Target, a GyrI-like domain-containing protein from Chitinibacter: MKVTVQQLPPTRVAYLHQVGPYDDSIGRLWQQFMGQLQALQLPFLQHFGISYDNPLQTPPEQCRYATATEVGADFVASGEMQTMEMPGGLYACAEFTGLPDDCRAVWQNLLTEWLPNSDYVFDCERAGFEHYLPTDCFDQQTGAFSCRLCAPVKVRQ

Starting minibinder: DDFFEELKKGMREDYREMFREFREEIEDSDHSEEEEQWLYMEMLPMMMRFRGMFDYLEYLRRRQ

Backbone model:
Amino acid sequence: MKVTVQQLPPTRVAYLHQVGPYDDSIGRLWQQFMGQLQALQLPFLQHFGISYDNPLQTPPEQCRYATATEVGADFVASGEMQTMEMPGGLYACAEFTGLPDDCRAVWQNLLTEWLPNSDYVFDCERAGFEHYLPTDCFDQQTGAFSCRLCAPVKVRQ
Amino acid sequence: DDFFEELKKGMREDYREMFREFREEIEDSDHSEEEEQWLYMEMLPMMMRFRGMFDYLEYLRRRQ
């Protein structure tokens, strides 16, 4: 597992969100979201899947998730779309390639193995996210996908 | 648990089959960067559906 600690800039995003179980509904949210991006003809700069809660610790009816895309300063959201600024700062970013079932283990390794053995601690005031870029791809043989799994961190004091 | 592991095995097979079917629908191996971005964006919701199902199944396993 390759992990880098990066200082990321604040990012203005357009987003949809849900409250409820992290189940197949997240895929339906992404489907709705991608449909709106296509209708608005928004370019793919960066996408984020933002997890505000740990589904192993937070009751499913309280879990919060957002689908987000970077937008320019002059973008005006309408309908269910909203805009916000994703906070910048230090993130511990694990390069991920795998099948959908592999994501949890990489998150768990990042948070329970890598992070405690680092000079950093989790920053509870920011959310972790999956980070998708236009250069990401699917493995044509297996369907494995790539992204970055990013945990908000700060220097251990 | 054998029950949850059998369900996960079936879901992995379903994902691979769905990906294969989607790839065959678009079939062309010589795609532009724009077409490859579109392929990724079309598959992302489907991939996230499976990820969500795996996450929820693990939640249920831990609470039994």
């Amino acid at each position: 597992m390759k992990v880098t600690v990066q200082q990321l800039p604040p990012t203005r995003v357009a987003y949809l969100h849900q409250v409820g179980p992290y189940d197949d509904s997240i895929g339906r949210l992404w489907q709705q979201f991608m449909g709106q991006l296509q209708a608005l003809q928004l370019p793919f700069l960066q996408h984020f899947g933002i997890s505000y809660d740990n589904p192993l610790q937070t009751p499913p009816e309280q879990c919060r998730y957002a689908t987000a895309t970077e937008v320019g300063a002059d973008f005006v959201a309408s309908g269910e779309m909203q805009t916000m600024e994703m906070p910048g700062g230090l993130y511990a970013c694990a390069e991920f390639t795998g099948l959908p079932d592999d994501c949890r283990a990489v998150w768990q390794n990042l948070l329970t193995e890598w992070l405690p053995n680092s000079d950093y601690v989790f920053d509870c005031e920011r959310a972790g996210f999956e980070h998708y870029l236009p250069t990401d791809c699917f493995d044509q043989q297996t369907g494995a996908f790539s992204c970055r799994l990013c945990a908000p961190v700060k220097v251990r004091q | 648990d054998d029950f949850f592991e059998e369900l996960k095995k079936g879901m992995r097979e379903d994902y691979r089959e769905m990906f294969r079917e989607f790839r065959e629908e678009i079939e062309d191996s010589d795609h532009s960067e724009e077409e490859e971005q579109w392929l990724y964006m079309e598959m992302l919701p489907m991939m996230m559906r499976f990820r969500g199902m795996f996450d929820y199944l693990e939640y249920l396993r831990r609470r039994q």

All structures and binding effects here are computed predictions, not experimental measurements.

## Candidate 1

Q: Would Y40P/D55N disrupt binding to the target?

A: Yes, severely, in the prediction, and no reliable complex forms. In the parent sequence, Y40 rests against target Y132 and D136 through F138, while D55 forms a salt bridge with target R104. Proline probably distorts the binder's second helix, and asparagine removes the charge; either could matter.

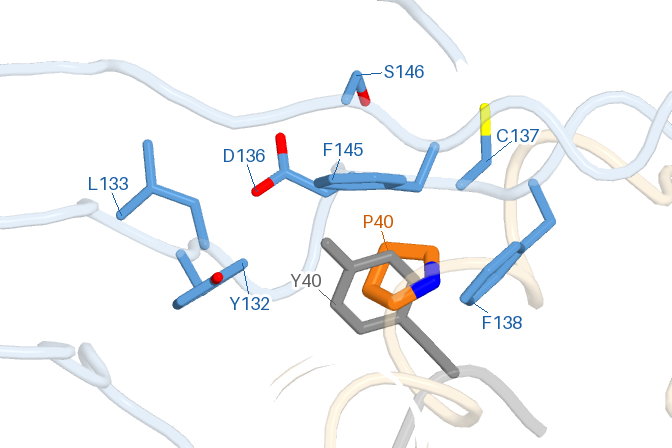
Y40P overlaid on the parent pose near target Y132 and F138, with the old side chain gray, the new orange and target residues blue. Each close-up shows one of several predicted models, with close polar atoms joined by dashes; the text follows the consensus of the predictions, so the two can differ.

## Candidate 2

Q: Does Y15W/F54S make the binder bind better?

A: No, predicted binding is far worse, with no dependable pose. Binder Y15, in the first helix, hydrogen-bonds to the backbone of target G143, and both Y15 and F54 lean on target P100. Tryptophan may fit poorly, while serine gives up a hydrophobic ring.

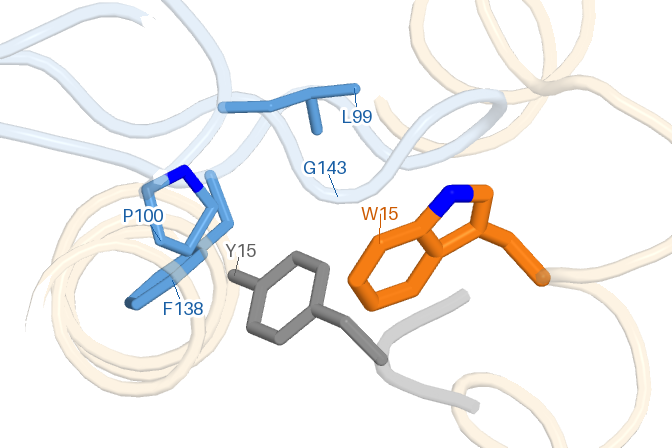
Y15W overlaid on the parent pose near target L99, P100 and G143.

## Candidate 3

Q: Compared with the parent sequence, does Y15F/Q37N improve binding?

A: No, predicted binding declines steeply, and the placement is uncertain. Binder Q37 only grazes target F44 and P134. Suspicion therefore falls on Y15F, which keeps the ring but removes the hydroxyl that can bond to target G143.

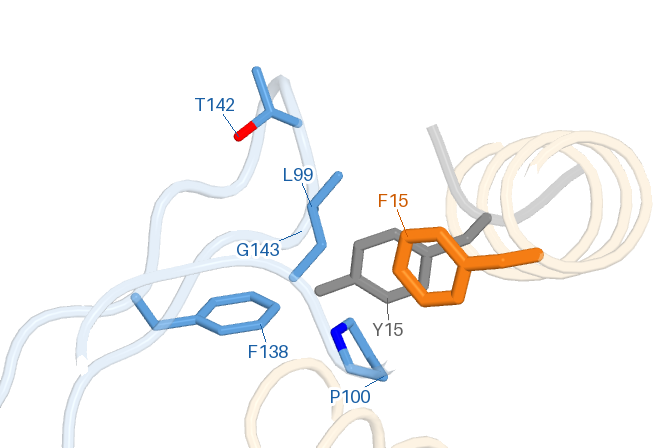
Y15F near target L99, P100 and G143.

## Candidate 4

Q: Should Y15N/Y40L go into affinity maturation?

A: No; the pair is predicted to undermine binding badly, leaving no credible pose. Asparagine is probably too short to cover target L99 and P100, and leucine lacks the flat ring that binder Y40 sets against target Y132 and F138.

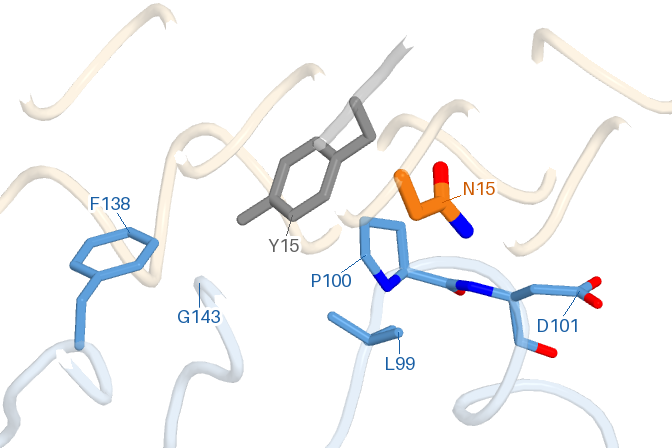
Y15N overlaid on the parent pose near target L99, P100 and G143.

## Candidate 5

Q: Is R23Q/F54W an upgrade?

A: No, a large predicted downgrade, without a trustworthy complex. Binder R23 hydrogen-bonds to the backbone of target Q140, which the shorter glutamine may not reach. Tryptophan could be too bulky where F54 meets target P100 and D101.

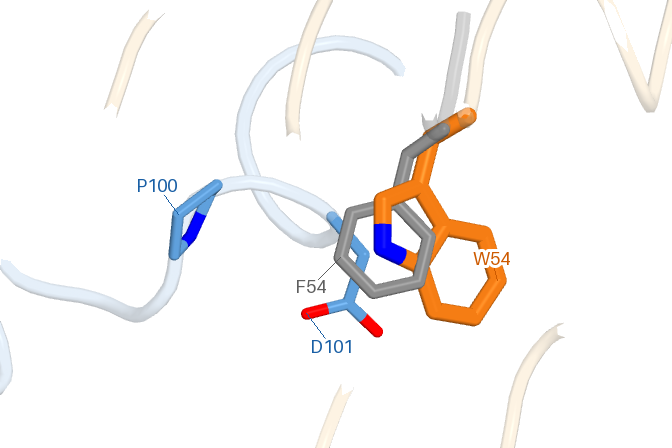
F54W beside target P100 and D101.

## Candidate 6

Q: Would Y15L/Q37L disrupt binding?

A: Yes, predicted binding collapses, and the binder finds no settled position. Leucine keeps binder position 15 hydrophobic but cannot hydrogen-bond to target G143 through its side chain. With Q37 at the fringe, losing the tyrosine is the likelier cause.

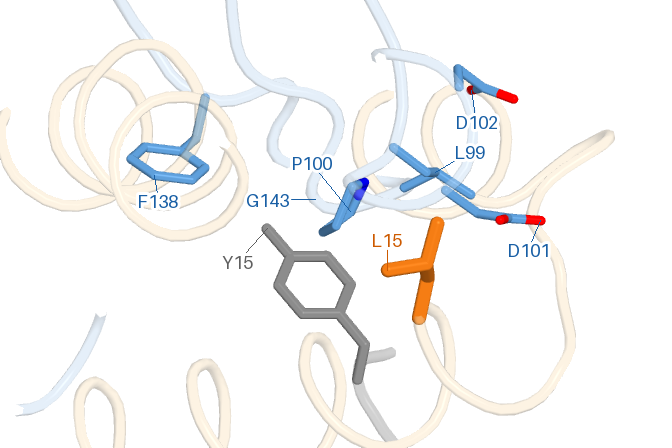
Y15L overlaid on the parent pose near target L99, P100 and G143.

## Candidate 7

Q: Does M48Y/F54H strengthen binding?

A: No, predicted binding is much weaker, and the pose is unreliable. Flexible binder M48 lies against target I26 and W30, where a long, rigid tyrosine may not fit. F54H also puts a more polar ring beside target P100.

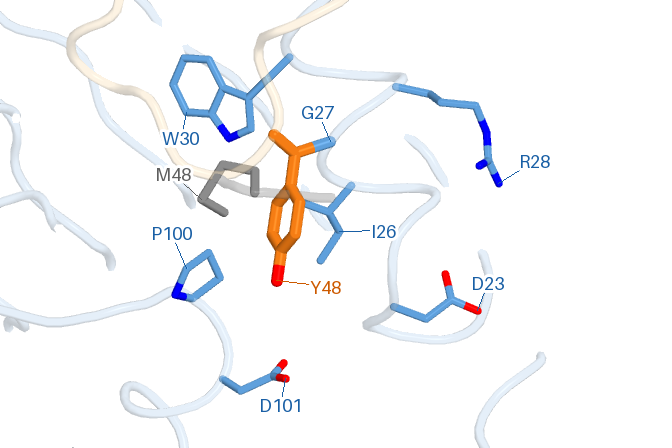
M48Y near target I26, G27 and W30.

## Candidate 8

Q: Relative to the parent sequence, does M47I/M48H improve binding?

A: Yes, predicted binding improves. Binder H48 keeps methionine's contacts with target I26 and W30 and adds hydrogen bonds to target W30, E130 and Y132. A compact polar ring seems to suit this aromatic site with its hydrogen-bonding groups. Binder I47 retains target F145 but loses F138, so histidine is the more plausible contributor, though it is not tested alone. This pair enters the parent sequence.

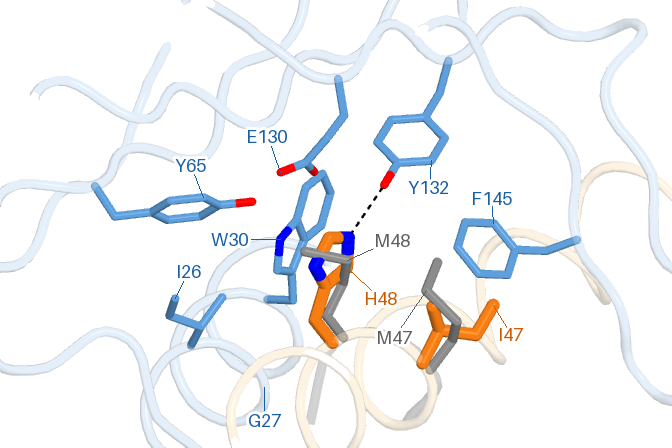
M47I/M48H among target W30, E130, Y132 and F145.

## Candidate 9

Q: Does Y40F/P45W belong in affinity maturation?

A: No; it is predicted to weaken binding. Binder F40 keeps the tyrosine's packing but loses its hydrogen bond to the backbone of target S146. Binder W45 touches target W30 and Q31 but, unlike proline, misses M34. Binder H48 also loses its bond to target E130, hinting that the helix sits less snugly.

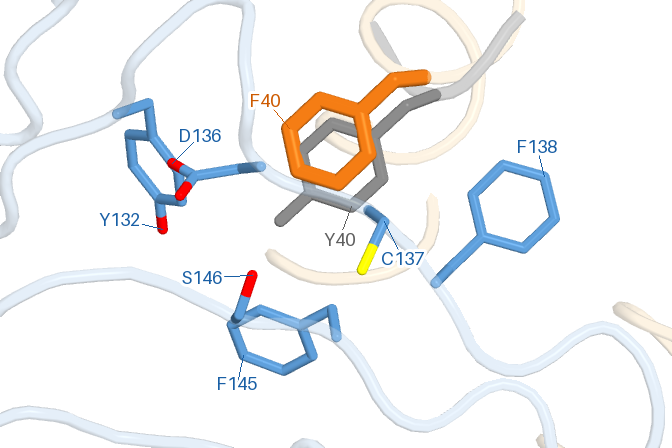
Y40F near target Y132, F138 and S146.

## Candidate 10

Q: Is I47D/G52S an upgrade?

A: No, a major predicted downgrade, with no convincing pose. I47D puts a charge against hydrophobic target F145, which is probably costly. Binder G52 just brushes target Y22 through D24, where even serine might be cramped.

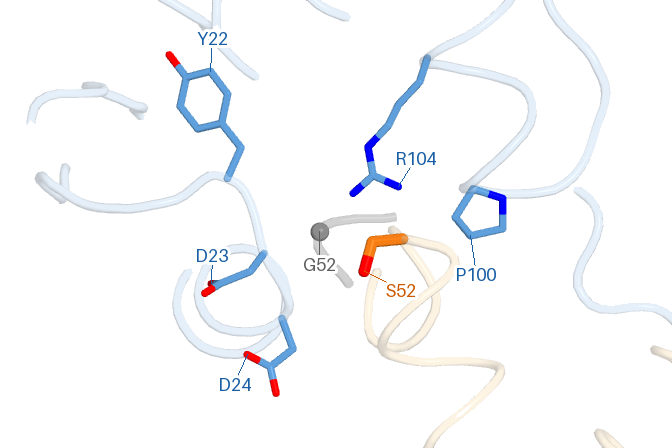
G52S near target Y22, D23 and D24.

## Candidate 11

Q: Would F19N/F54M disrupt binding?

A: No, predicted binding is about unchanged. Binder N19 keeps target F138 but lets go of Q140, T142 and G143, while binder M54 keeps target D101 and loses P100. Binder I47 now reaches target P100 and F138, perhaps compensating. Neither phenylalanine appears indispensable, but the parent sequence stays as it is.

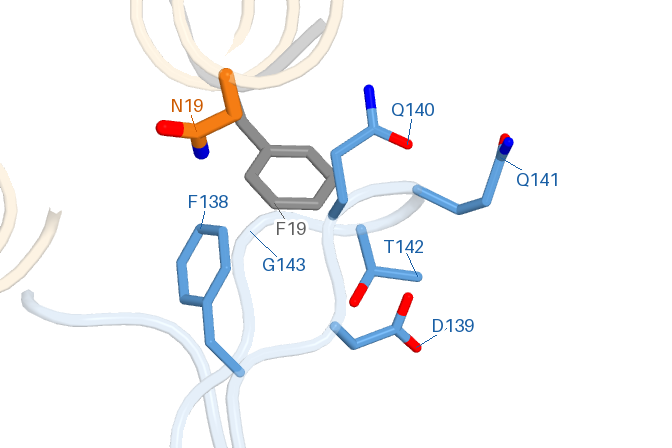
F19N beside the target loop from F138 to G143.

## Candidate 12

Q: Does R51K/D55Y make the binder bind better?

A: Yes, predicted binding goes up. Binder K51 preserves arginine's salt bridge with target E130 and adds a hydrogen bond to target Y22. Binder Y55 gives up aspartate's salt bridge with target R104 and instead packs against target Y22, P55, L56 and R104. Binder E58 and Y59 also gain contact with target L56. Broader packing may outweigh an exposed ion pair, though either substitution could drive the gain. Both are carried forward.

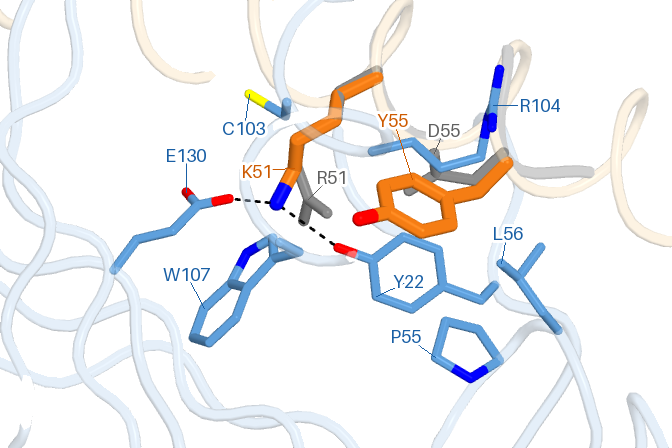
R51K/D55Y among target Y22, L56, R104 and E130.

## Candidate 13

Q: Against the parent sequence, does F19W/P45M improve binding?

A: No, predicted binding declines sharply, although binder W19 adds hydrogen bonds to the backbone of target D139 and Q140. Binder M45 loses proline's contacts with target W30 and M34, touching G27 and Q31 instead, and binder Y40 loses its bond to target S146. Poorer seating of the second helix may outweigh the new bonds.

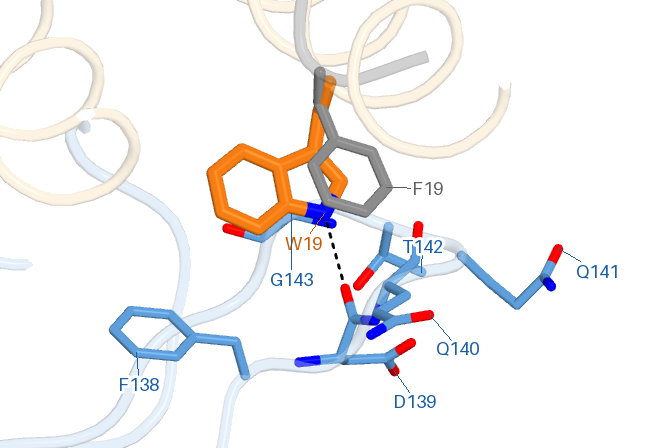
F19W beside target F138, D139 and Q140.

## Candidate 14

Q: Should R23W/L44M go into affinity maturation?

A: Yes; the pair is predicted to boost binding. Binder W23 rests on target Q140 without arginine's hydrogen bond, and binder M44 touches the same target W30, M34 and Y132 as leucine. These contacts alone do not explain the gain. Flexible methionine may let nearby binder Y40 settle differently: it leaves target D136 and C137, meets M34 and F44, and hydrogen-bonds to target H47. The parent sequence takes both substitutions.

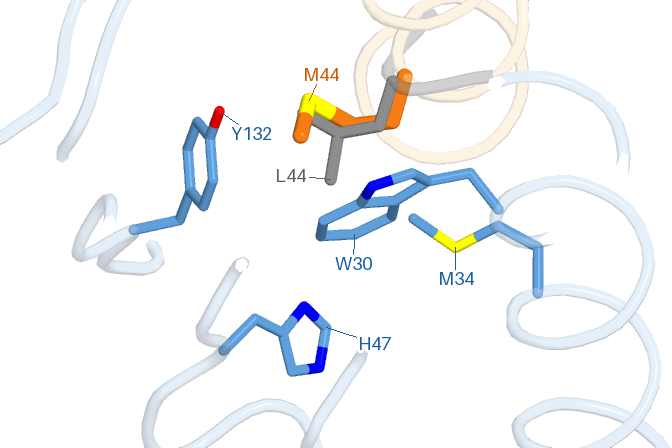
L44M among target W30, M34, H47 and Y132.

## Candidate 15

Q: Is F50V/K51L an upgrade?

A: No, a steep predicted downgrade, and the complex is poorly defined. Leucine cannot reproduce binder K51's salt bridge to target E130 or its hydrogen bond to target Y22. Valine also offers less surface than binder F50 for covering target P100.

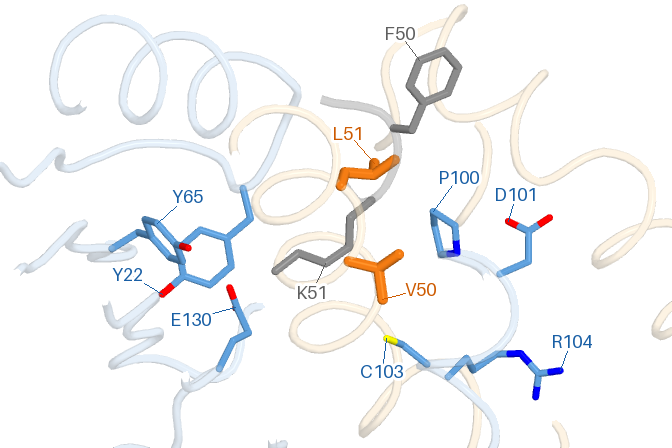
F50V/K51L near target Y22, P100 and E130.

## Candidate 16

Q: Would M44I/K51A disrupt binding?

A: Yes, predicted binding suffers greatly. Binder A51 touches only target P100, abandoning Y22, C103 and E130. Binder I44 keeps methionine's partners, but binder Y40 returns to target D136 and C137 and loses its bond to target H47. Both changes may contribute.

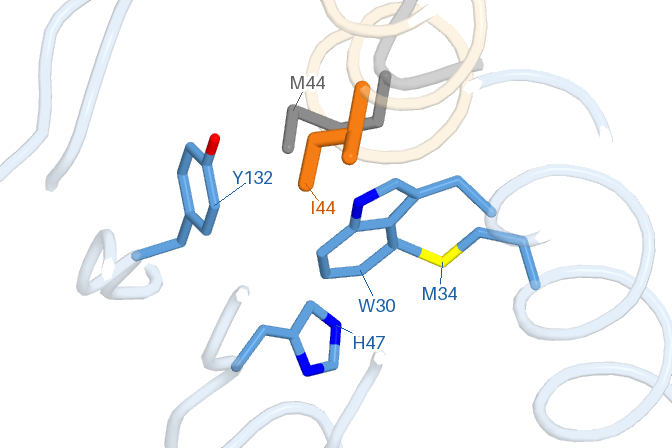
M44I among target W30, M34, H47 and Y132.

## Candidate 17

Q: Does E42M/K51A tighten binding?

A: No, predicted binding is far weaker. Binder position 42 makes no lasting target contact as either residue, while A51 again trades lysine's polar bonds for contact with target P100. This points to the lost lysine, although an indirect effect of E42M remains possible.

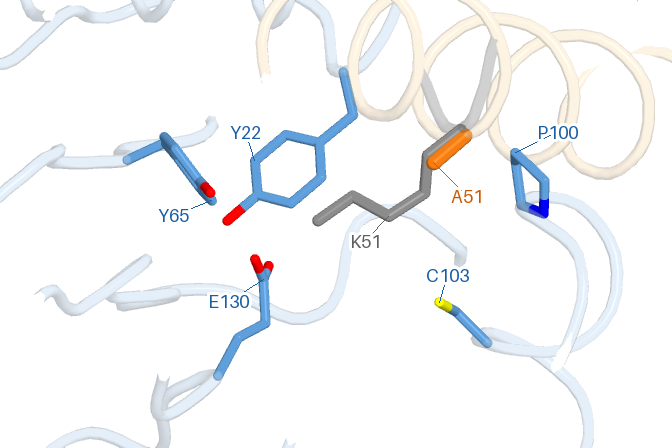
K51A near target Y22, P100 and E130.

## Candidate 18

Q: Compared with the parent sequence, does W38N/R49K improve binding?

A: No, predicted binding falls drastically, and no clear pose emerges. Binder W38 has no persistent target contact, and lysine keeps the charge of binder R49, which lies against target D24. The contacts do not explain so large a loss; asparagine might destabilize the binder's own helix.

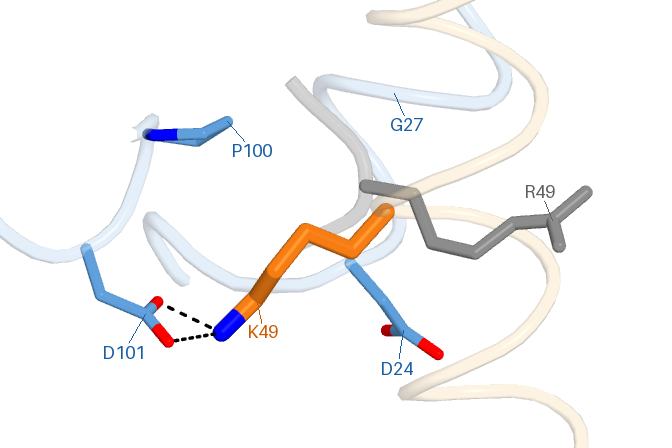
R49K near target D24 and G27.

## What the predictions favor

The best design is candidate 14, which carries R23W/L44M/M47I/M48H/R51K/D55Y and is predicted to bind far better than the start, with a confidently modelled interface: DDFFEELKKGMREDYREMFREFWEEIEDSDHSEEEEQWLYMEMMPMIHRFKGMFYYLEYLRRRQ

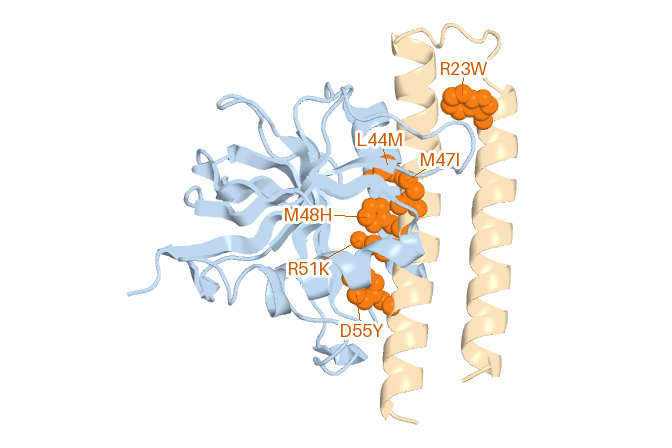
The final complex, with the target pale blue, the binder pale orange and substituted side chains as orange spheres.

The predictions favor a second helix that combines hydrophobic packing with well-placed polar groups. Binder M44 and P45 cover target W30 and M34, and binder I47 covers target F138 and F145. Among them, position 40 favors a tyrosine that can hydrogen-bond, and position 48 a histidine reaching target W30 and Y132. Position 51 favors a long, positive side chain for target E130, and position 55 an aromatic ring against target Y22, L56 and R104.

On the first helix, the predictions favor keeping Y15 against target L99, P100 and G143. Binder positions 19 and 54 tolerate asparagine and methionine together, and position 23 accepts tryptophan.

The predictions discourage replacing binder Y15 or Y40, enlarging P45, putting an acid at 47 or removing the charge at 51. Because every substitution is tested in a pair, these preferences for individual positions remain inferences.